# Side-chain changes in a minibinder against UPF0102 protein CAK88_00210

An arginine stands out at the binding site of UPF0102 protein CAK88_00210, from Verrucomicrobiota. It projects from a helix beside a largely hydrophobic surface, and the starting 80-residue minibinder meets it with a loop. All structures here are predicted, and every shift in binding comes from a computational assessment of those interfaces, not from measurement.

Target sequence, possibly one domain of the protein: MVQSHTSQPSTPMALVAFIVAHFSRYLNSRCRLTHRNGERWSPQEVGNYGERIACAWLRAQRTKVLYRNYRAAQGGEVDIVARQGDLLLFIEVKTRRAGGVGRPLDAVNSAKLELIERGANSWLKLLKNRRMPWRFDVIEIILTEGEKPHVNRVENVL

Starting binder: DEELVKIAKEFAKKAKKKYPDWKIAKVYIFKQPDGKVFIAVAFYINDPDNDLPKAIRVVVLTIDRKTKKELSIVDEQFDF

Here is the predicted structure of the unmutated complex.
């Protein structure tokens, strides 16, 4: 629980954000990367789970998630569009298994950066305020069966 | 305040009837300096495969503390 009375929410929506942030901090205790029948999750399932963890982690940091899996008409993409105060964040989520086989190889290479830049530019064109500060971040999610996810954030990757 | 607790319990029951498949995580009572009271019910949908729920829902009732009159309801869902 955040301390009362020093950052108290003054509106119903501020209270919602406060509650979601606190709730999100308690949700990432252990991950399971195996189906109940014993089969391992596919790389796509692992990636989807990592994105869910990133969203929870961002919300625990009081960051508002605006959109997930944005795809621009000209082929640009952004995994998460978020906002922290006045700062707009375009986020790529990289998920991998710690010490495991089938680690995602979606390092942010030049082709991936181009797609992300196109997506970010497309999103910014939808905004009438072109002077809004923005940043590109990478969130790395490292997953180990039965352990708490490990989250690394690399800010300002352009 | 016992009356606010009673109101919060009734609101939580009403909200639970609307969302029978959601589990209640916590009920909050939050008094404001301007004489409003926020009563919030936090829900989640369990994911049987892990600790991260499929979704969270927060429903906030705002009332006037003196009259106990309903001023607003906010209902927001957050998917994971």
């Amino acid at each position: 629980m955040v301390q009362s009375h020093t950052s108290q929410p003054s509106t119903p929506m501020a209270l919602v954000a406060f509650i979601v942030a606190h709730f999100s901090r308690y949700l990432n205790s252990r991950c399971r990367l195996t189906h109940r029948n014993g089969e391992r999750w596919s790389p796509q399932e692992v990636g989807n789970y990592g994105e869910r963890i990133a969203c929870a982690w961002l919300r625990a940091q009081r960051t508002k998630v605006l959109y997930r899996n944005y795809r621009a008409a000209q082929g640009g993409e952004v995994d998460i569009v978020a906002r922290q105060g006045d700062l707009l964040l375009f986020i790529e989520v990289k998920t991998r298994r710690a010490g495991g086989v089938g680690r995602p190889l979606d390092a942010v290479n030049s082709a991936k950066l181009e797609l992300i830049e196109r997506g970010a530019n497309s999103w910014l064109k939808l905004l009438k305020n072109r002077r809004m500060p923005w940043r590109f971040d990478v969130i790395e999610i490292i997953l180990t069966e039965g352990e708490k996810p490990h989250v690394n954030r690399v800010e300002n990757v352009l | 305040d016992e009356e606010l607790v009673k109101i919060a319990k009734e609101f939580a029951k009403k909200a639970k009837k609307k969302y029978p498949d959601w589990k209640i995580a916590k009920v909050y009572i939050f008094k404001q300096p301007d004489g409003k009271v926020f009563i919030a019910v936090a829900f989640y949908i369990n994911d049987p495969d892990n600790d991260l729920p499929k979704a969270i829902r927060v429903v906030v009732l705002t009332i006037d503390r003196k009259t106990k009159k309903e001023l607003s309801i906010v209902d927001e869902q957050f998917d994971f």

The arginine is target R52. It forms a salt bridge with binder D47 and hydrogen bonds to the backbone of binder L52 and P53. The binder's four-stranded sheet covers the target helix running from P12 to F23, while the binder's terminal F80 rests against target L27 and A56. Each trial alters the running best, initially this starting design, and is compared with it.

## Trial 1: D47→R and F80→K

Together, D47→R and F80→K are predicted to destabilize the complex severely. The variant has no reliable modelled placement, so its contacts are unknown. Binder D47 had paired with target R52, and an arginine here would probably repel that partner. Lysine also brings a charge to where binder F80 lay against the nonpolar target residues L27 and A56. Neither change is kept.

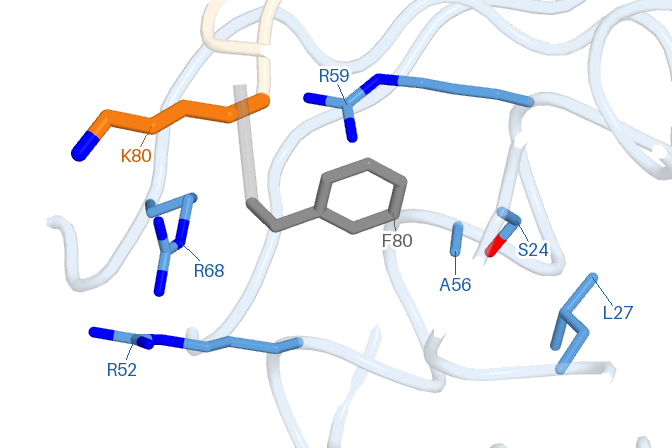
Binder F80→K near target L27, R52 and A56, with the old side chain gray, the new one orange and target residues blue. The close-ups each come from a single predicted structure, whose polar contacts are dashed; the text counts only contacts that most of the models share.

## Trial 2: Q32→N, A40→D and L52→V

With Q32→N, A40→D and L52→V, predicted binding is greatly reduced, and the model settles on no dependable arrangement. Shortening binder Q32 may put the backbone of target P9 out of hydrogen-bonding reach, and valine may underfill the space binder L52 occupied among target L27, Y49, R52 and I53. Aspartate places a charge where binder A40 grazed the hydrophobic target residues L15 and I19. Any of these could contribute.

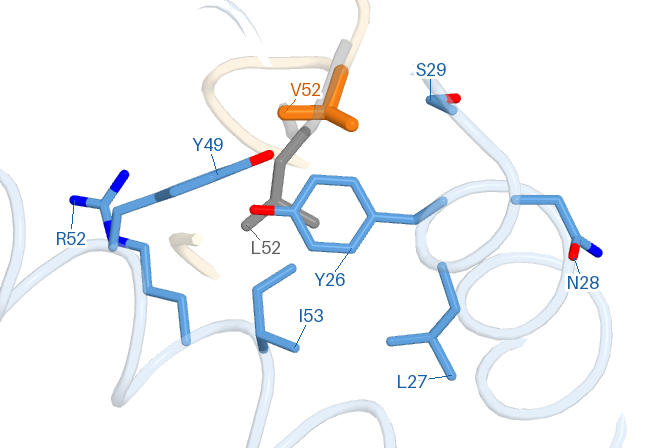
Binder L52→V with target L27, Y49, R52 and I53.

## Trial 3: F38→Y, V60→F and F80→D

The predicted effect of F38→Y, V60→F and F80→D is negative. The binder shifts on the target. Its Y38 retains only L15 from the target's S10, T11, P12 and L15 patch, although F60 keeps the partners of the valine. Binder D80 gives up target L27 and A56 for a backbone hydrogen bond to target Y26. The salt bridge from binder D47 to target R52 also disappears, suggesting that the disturbance spreads well beyond the altered residues.

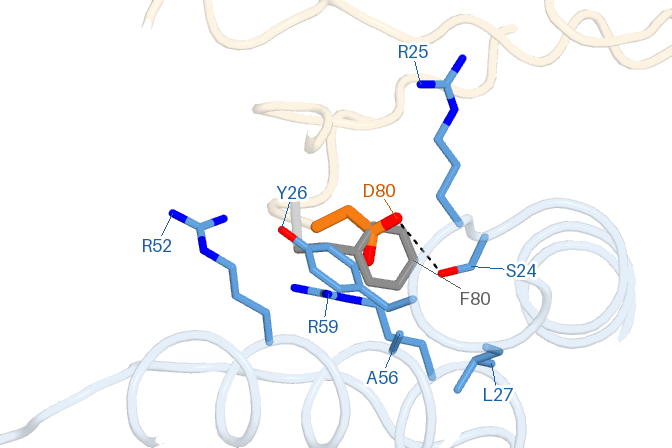
Binder F80→D with target Y26, L27 and A56.

## Trial 4: F30→V, L52→I and F80→Y

The variant carrying F30→V, L52→I and F80→Y is predicted to bind better. Binder Y80 preserves the ring's contacts with target L27 and A56, reaches target R59, and hydrogen bonds to target S24 and, through its backbone, to target R68. Tyrosine plausibly suits a spot where nonpolar surface borders a polar side chain.

Binder I52 trades target L27 for N28 while holding Y49, R52 and I53, and binder V30 meets target L15 where the phenylalanine met P9. Nearby, binder D51 gains a hydrogen bond to target Y49. The credit cannot be divided among the changes, and all three enter the running best.

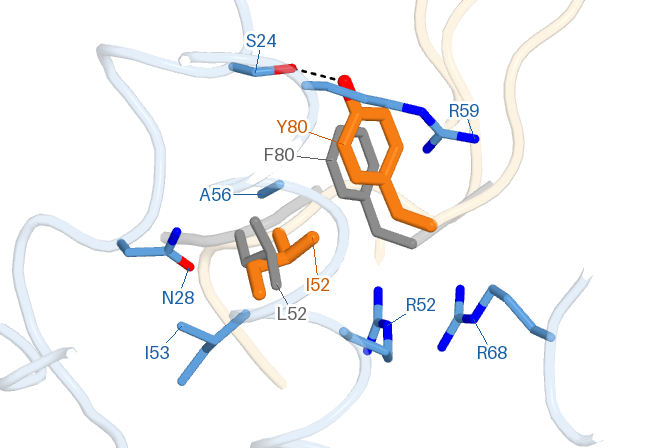
Binder F80→Y and L52→I with target S24, N28, R52, I53, A56 and R59.

## Trial 5: D51→G and Y80→F

Predicted binding falls sharply with D51→G and Y80→F. Binder D51 had hydrogen bonded to target Y49 and the backbone of target S29 and R30, whereas glycine merely brushes target R36. Binder F80 still touches target S24 but has no hydroxyl to bond with it. Binder I52 picks up target W41 yet loses its hold on target R52, consistent with a loop that has loosened.

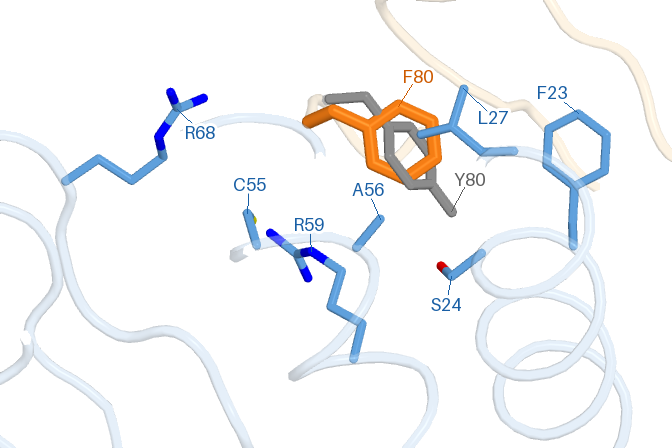
Binder Y80→F with target S24, L27, A56 and R59.

## Trial 6: N50→G and V58→R

N50→G and V58→R have a strongly negative predicted effect, and no trustworthy complex emerges. Binder V58 sat against V16 and I19 on the target helix, where a long, charged arginine is likely to be difficult to bury. Glycine also removes the side chain with which binder N50 touched target Y49 and hydrogen bonded to target R52.

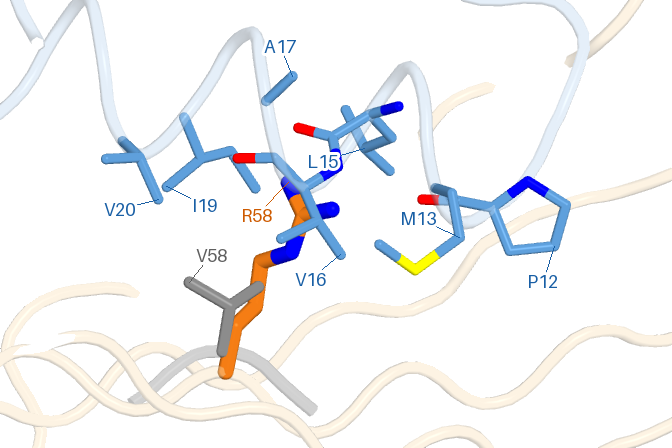
Binder V58→R near target V16 and I19, with the variant laid onto the earlier design's pose.

## Trial 7: V60→S and Y80→L

After V60→S and Y80→L, the design is predicted to bind far worse. Its position on the target is uncertain, leaving only the old contacts as a guide. Serine offers less nonpolar surface than binder V60 presented to target P12. Leucine stays hydrophobic but has neither the broad ring of binder Y80 nor a hydroxyl for target S24.

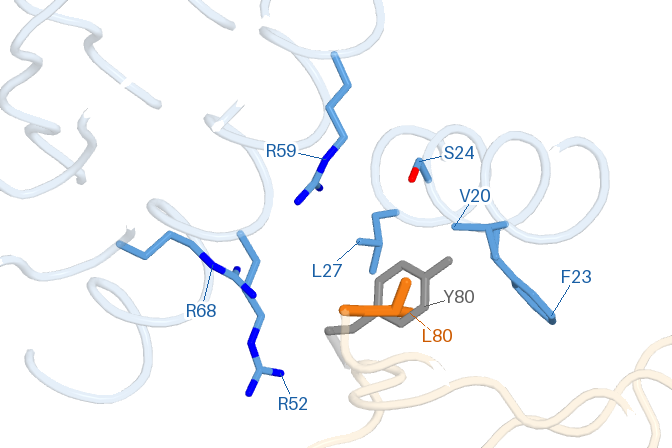
Binder Y80→L with target S24, L27 and R59.

## Trial 8: V30→T and E76→R

Predicted binding is essentially unchanged by V30→T and E76→R. Binder T30 has only a glancing contact with target L15, and binder R76 keeps target M13 but lets go of V16. Binder D51 adds a contact with target N28. Tolerance of the charge reversal suggests that position 76 contributes through the nonpolar stem of a long side chain, although the two changes could offset each other. The running best retains V30 and E76.

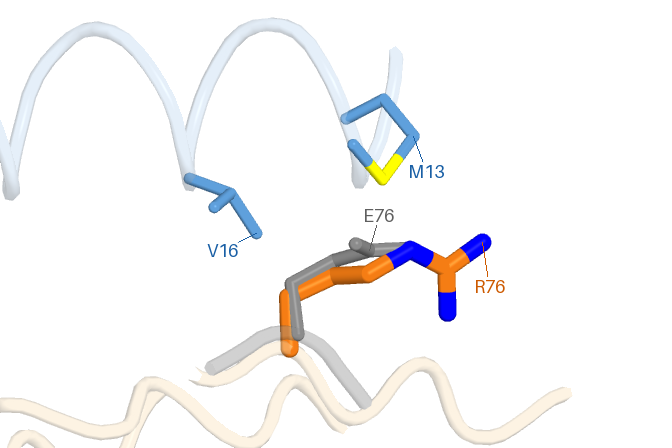
Binder E76→R with target M13 and V16.

## Trial 9: I56→W and E76→V

Combining I56→W with E76→V is predicted to destabilize the complex greatly. Binder I56 touched both V20 and F23 of the target, but the larger tryptophan reaches only F23. Binder V76 keeps target M13 and loses V16. New contacts appear elsewhere, including binder K26 with target F23, but the loop loses the hydrogen bonds from binder P48 to target R36 and from binder D51 to target Y49. The bulky ring may disturb how the sheet sits on the helix.

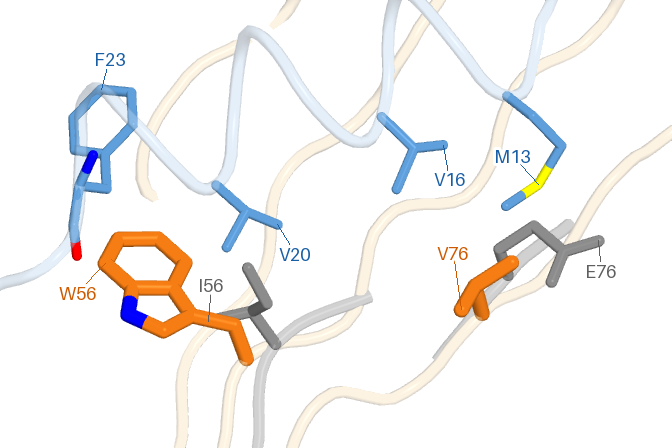
Binder I56→W and E76→V with target M13, V16, V20 and F23.

## Trial 10: I56→F and F78→I

I56→F with F78→I reduces predicted binding. Binder F56 contacts target F23 but no longer V20, while binder I78 keeps target V20 and exchanges V16 for R59. Both positions remain hydrophobic, so the cost probably lies in shape: swapping the ring and the branched side chain appears to cover the target helix less well.

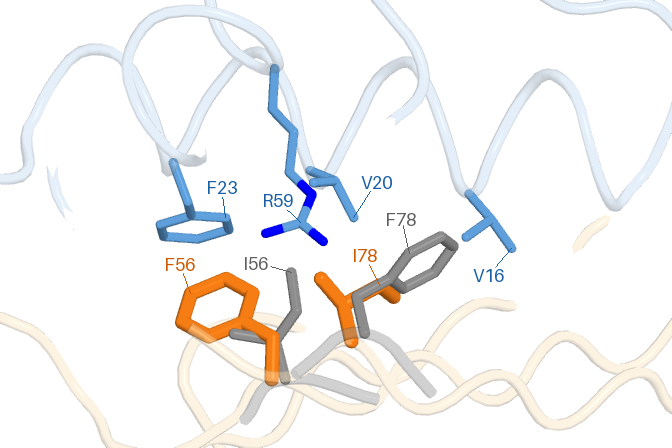
Binder F78→I and I56→F with target V16, V20, F23 and R59.

## Trial 11: I52→F and Y80→F

The pair I52→F and Y80→F is predicted to bind much worse. Binder F52 stays against target Y49, R52 and I53 and extends to A56, but loses target N28 and its backbone hydrogen bond to target R52. Binder F80 now bonds to that arginine through its backbone and keeps target A56, while giving up target S24, L27, R59 and R68. The bond between binder D51 and target Y49 also goes. With both rings touching target A56, they may be competing for space.

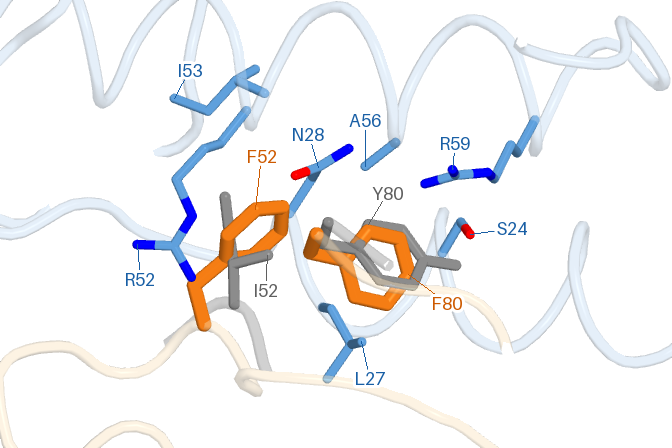
Binder Y80→F and I52→F with target S24, L27, R52, I53 and A56.

## Trial 12: Q32→Y and V60→Y

For Q32→Y and V60→Y, the predicted effect is large and negative. Binder Y32 spreads over target S10, T11 and P12, and bonds to the backbone of T11 in place of P9. These gains seem to come at a neighbor's expense, since binder F38 loses target S10 and T11. Binder Y60 meets target V16 instead of P12, and binder V74 loses that proline too. The added rings probably crowd an area that was already filled.

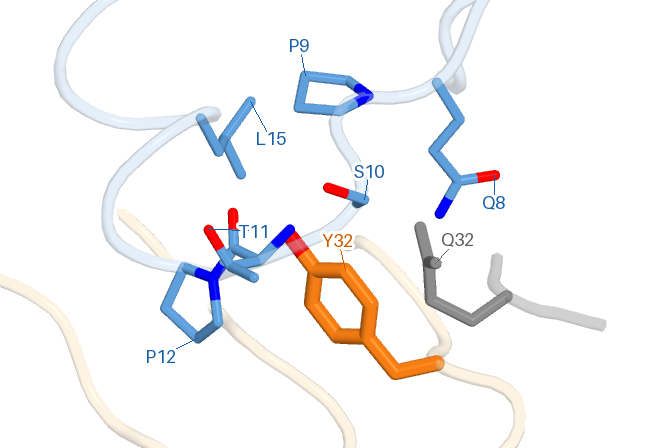
Binder Q32→Y with target P9, S10, T11 and P12.

## Trial 13: I56→F and E76→V

When I56→F accompanies E76→V, predicted binding is reduced. The contacts do not explain this: binder F56 keeps target V20 and F23 and adds I19, while binder V76 retains target M13 and V16. The loss is smaller than in trial 9, which differs only in having tryptophan at binder position 56. Alongside V76, the smaller ring thus appears to be the less costly one.

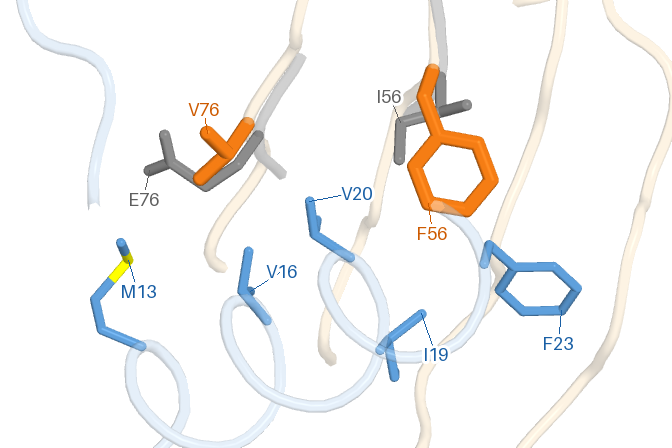
Binder I56→F and E76→V with target M13, V16, I19, V20 and F23.

## Trial 14: F38→M, P48→F and E76→A

A steep drop in predicted binding follows F38→M, P48→F and E76→A. Binder M38 holds target T11, P12 and L15 but misses S10, and binder A76 only skims target V16. Binder F48 lacks the backbone hydrogen bond that the proline made to target R36. Binder D51 also parts from target Y49, and binder Y80 from target R59. Thinner packing along the helix and the loss of a loop-stiffening proline are both plausible causes.

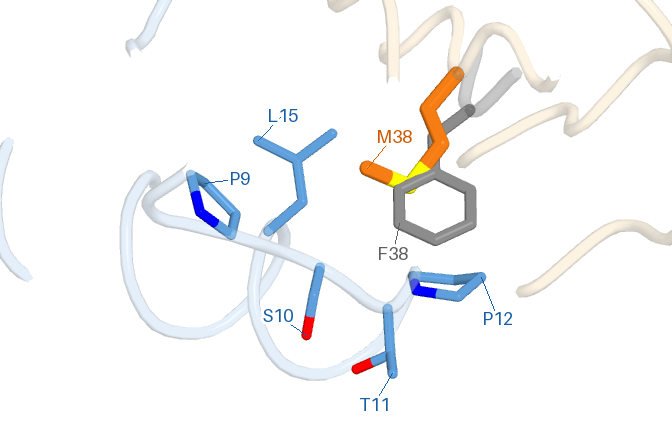
Binder F38→M with target S10, T11, P12 and L15.

## Trial 15: D47→Q and E76→Y

D47→Q and E76→Y leave the design predicted to bind far worse. Neutral Q47 on the binder still touches target R52 but cannot form the salt bridge. Binder P48 loses its bond to target R36, and binder N50 and D51 both lose target Y49, which suggests that the charge pair helps position the loop. Binder Y76 keeps target M13 but not V16. Arginine did the same without a net penalty in trial 8, making position 47 the likelier, though unproven, cause.

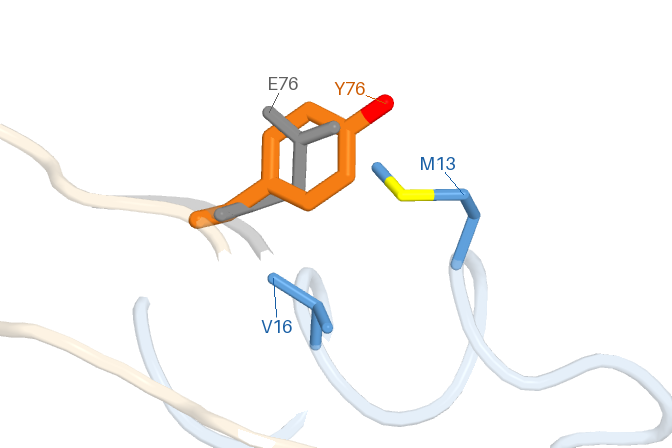
Binder E76→Y with target M13 and V16.

## Trial 16: I52→D and Y80→Q

Introducing I52→D and Y80→Q is predicted to destabilize the complex substantially. The binder moves, and its D52 leaves target N28, Y49, R52 and I53 for a faint contact with target Y26. Binder Q80 only grazes target R52 and R59, and the salt bridge from binder D47 is lost. Despite the nearby target arginines, these positions seem to need nonpolar bulk more than additional polar groups.

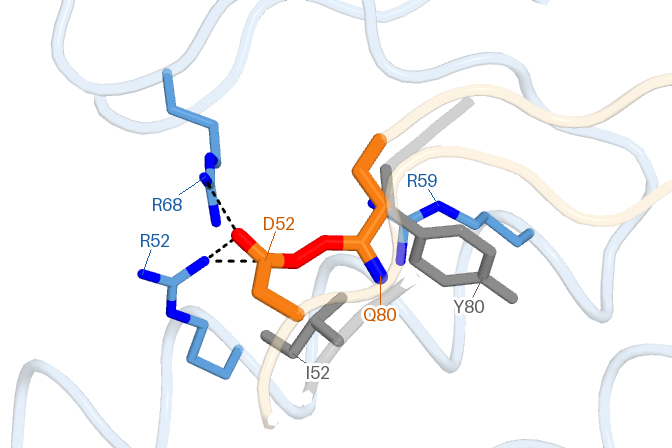
Binder Y80→Q and I52→D with target R52, R59 and R68, the old binder laid onto the new pose.

## Trial 17: I45→L and N50→T

With I45→L and N50→T, predicted binding is improved. Binder T50 preserves the asparagine's contact with target Y49 and its hydrogen bond to target R52, and it also reaches target W41. Threonine offers a hydroxyl for the arginine and a methyl group for the aromatic surface, which may explain the gain. Binder position 45 has no consistent target contact before or after, though an indirect effect remains possible. Both changes join the running best.

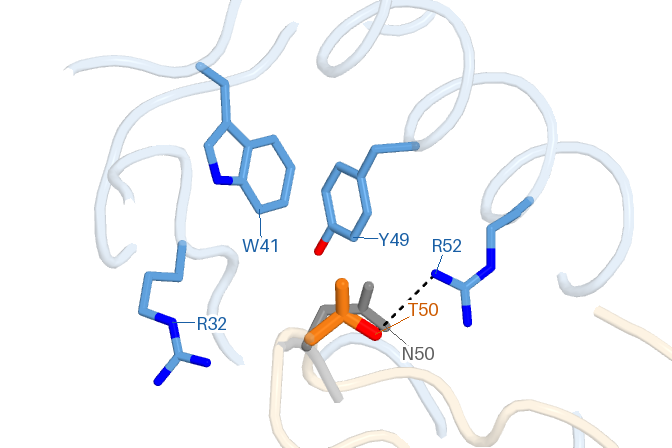
Binder N50→T with target W41, Y49 and R52.

## Trial 18: P48→A and D49→V

The predicted effect of P48→A and D49→V is strongly negative. In the running best, both binder residues hydrogen bond to target R32 through their backbones. Binder A48 makes no lasting contact, and binder V49 lies only loosely against target H35 and E45. Binder D51 gains a salt bridge to target R36, but it and binder T50 both lose target Y49, and T50 loses its bond to target R52. The original side chains probably help set the loop's shape.

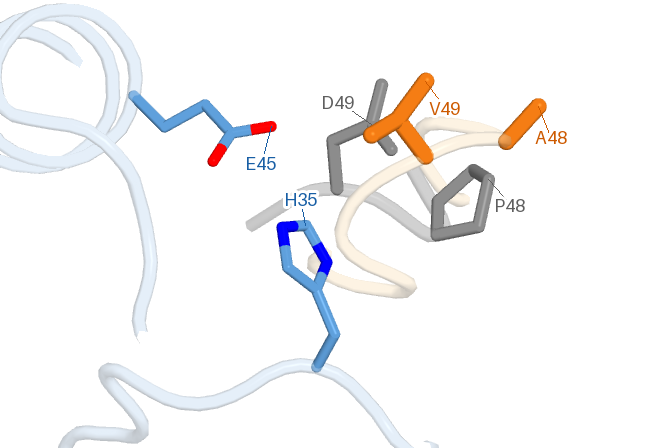
Binder D49→V and P48→A with target H35 and E45, the old binder laid onto the new pose.

## The resulting design

The overall best comes from trial 17 and carries F30→V, I45→L, N50→T, L52→I and F80→Y. It is predicted to bind far better than the starting design, and its interface is modelled with confidence.

Final binder: DEELVKIAKEFAKKAKKKYPDWKIAKVYIVKQPDGKVFIAVAFYLNDPDTDIPKAIRVVVLTIDRKTKKELSIVDEQFDY

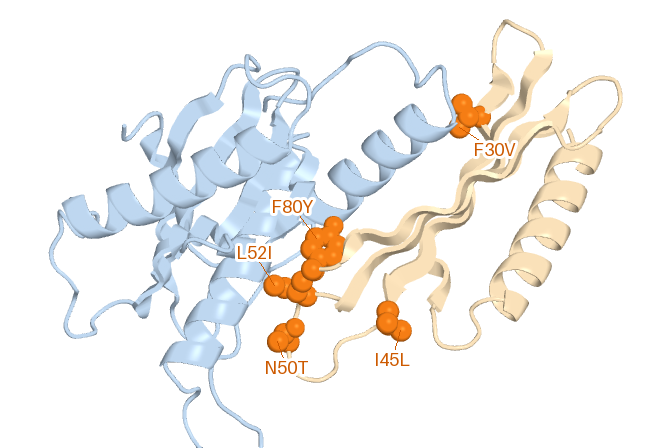
The whole final complex, with the target pale blue, the binder pale orange and side chains that differ from the start as orange spheres.

## What the target wants from a binder

Because every trial combines changes, preferences at single positions remain inferences. Around target R52, the predictions favor a well-shaped binder loop: D47 for the salt bridge, P48 and D49 to present backbone to target R32, T50 to span target W41, Y49 and R52, and D51 to bond with target Y49. That bond disappears in many of the variants with much weaker predicted binding. Binder position 52 suits a medium aliphatic side chain such as isoleucine, and position 80 suits tyrosine, with its ring against target L27 and A56 and its hydroxyl available to target S24.

Along the target's P12 to F23 helix, the predictions favor closely fitted hydrophobic side chains: aliphatic ones at binder positions 56, 58 and 60, and phenylalanine at 38 and 78. Binder Q32 holds the backbone of target P9, while position 76 appears to accept a long side chain of either charge.

The predictions weigh against removing the negative charge at binder position 47, placing charges on the nonpolar contacts at 40, 52, 58 or 80, crowding 32, 52, 56 or 60 with rings, and replacing the loop's proline at 48 or its side chains at 50 and 51 with groups that cannot do the same work.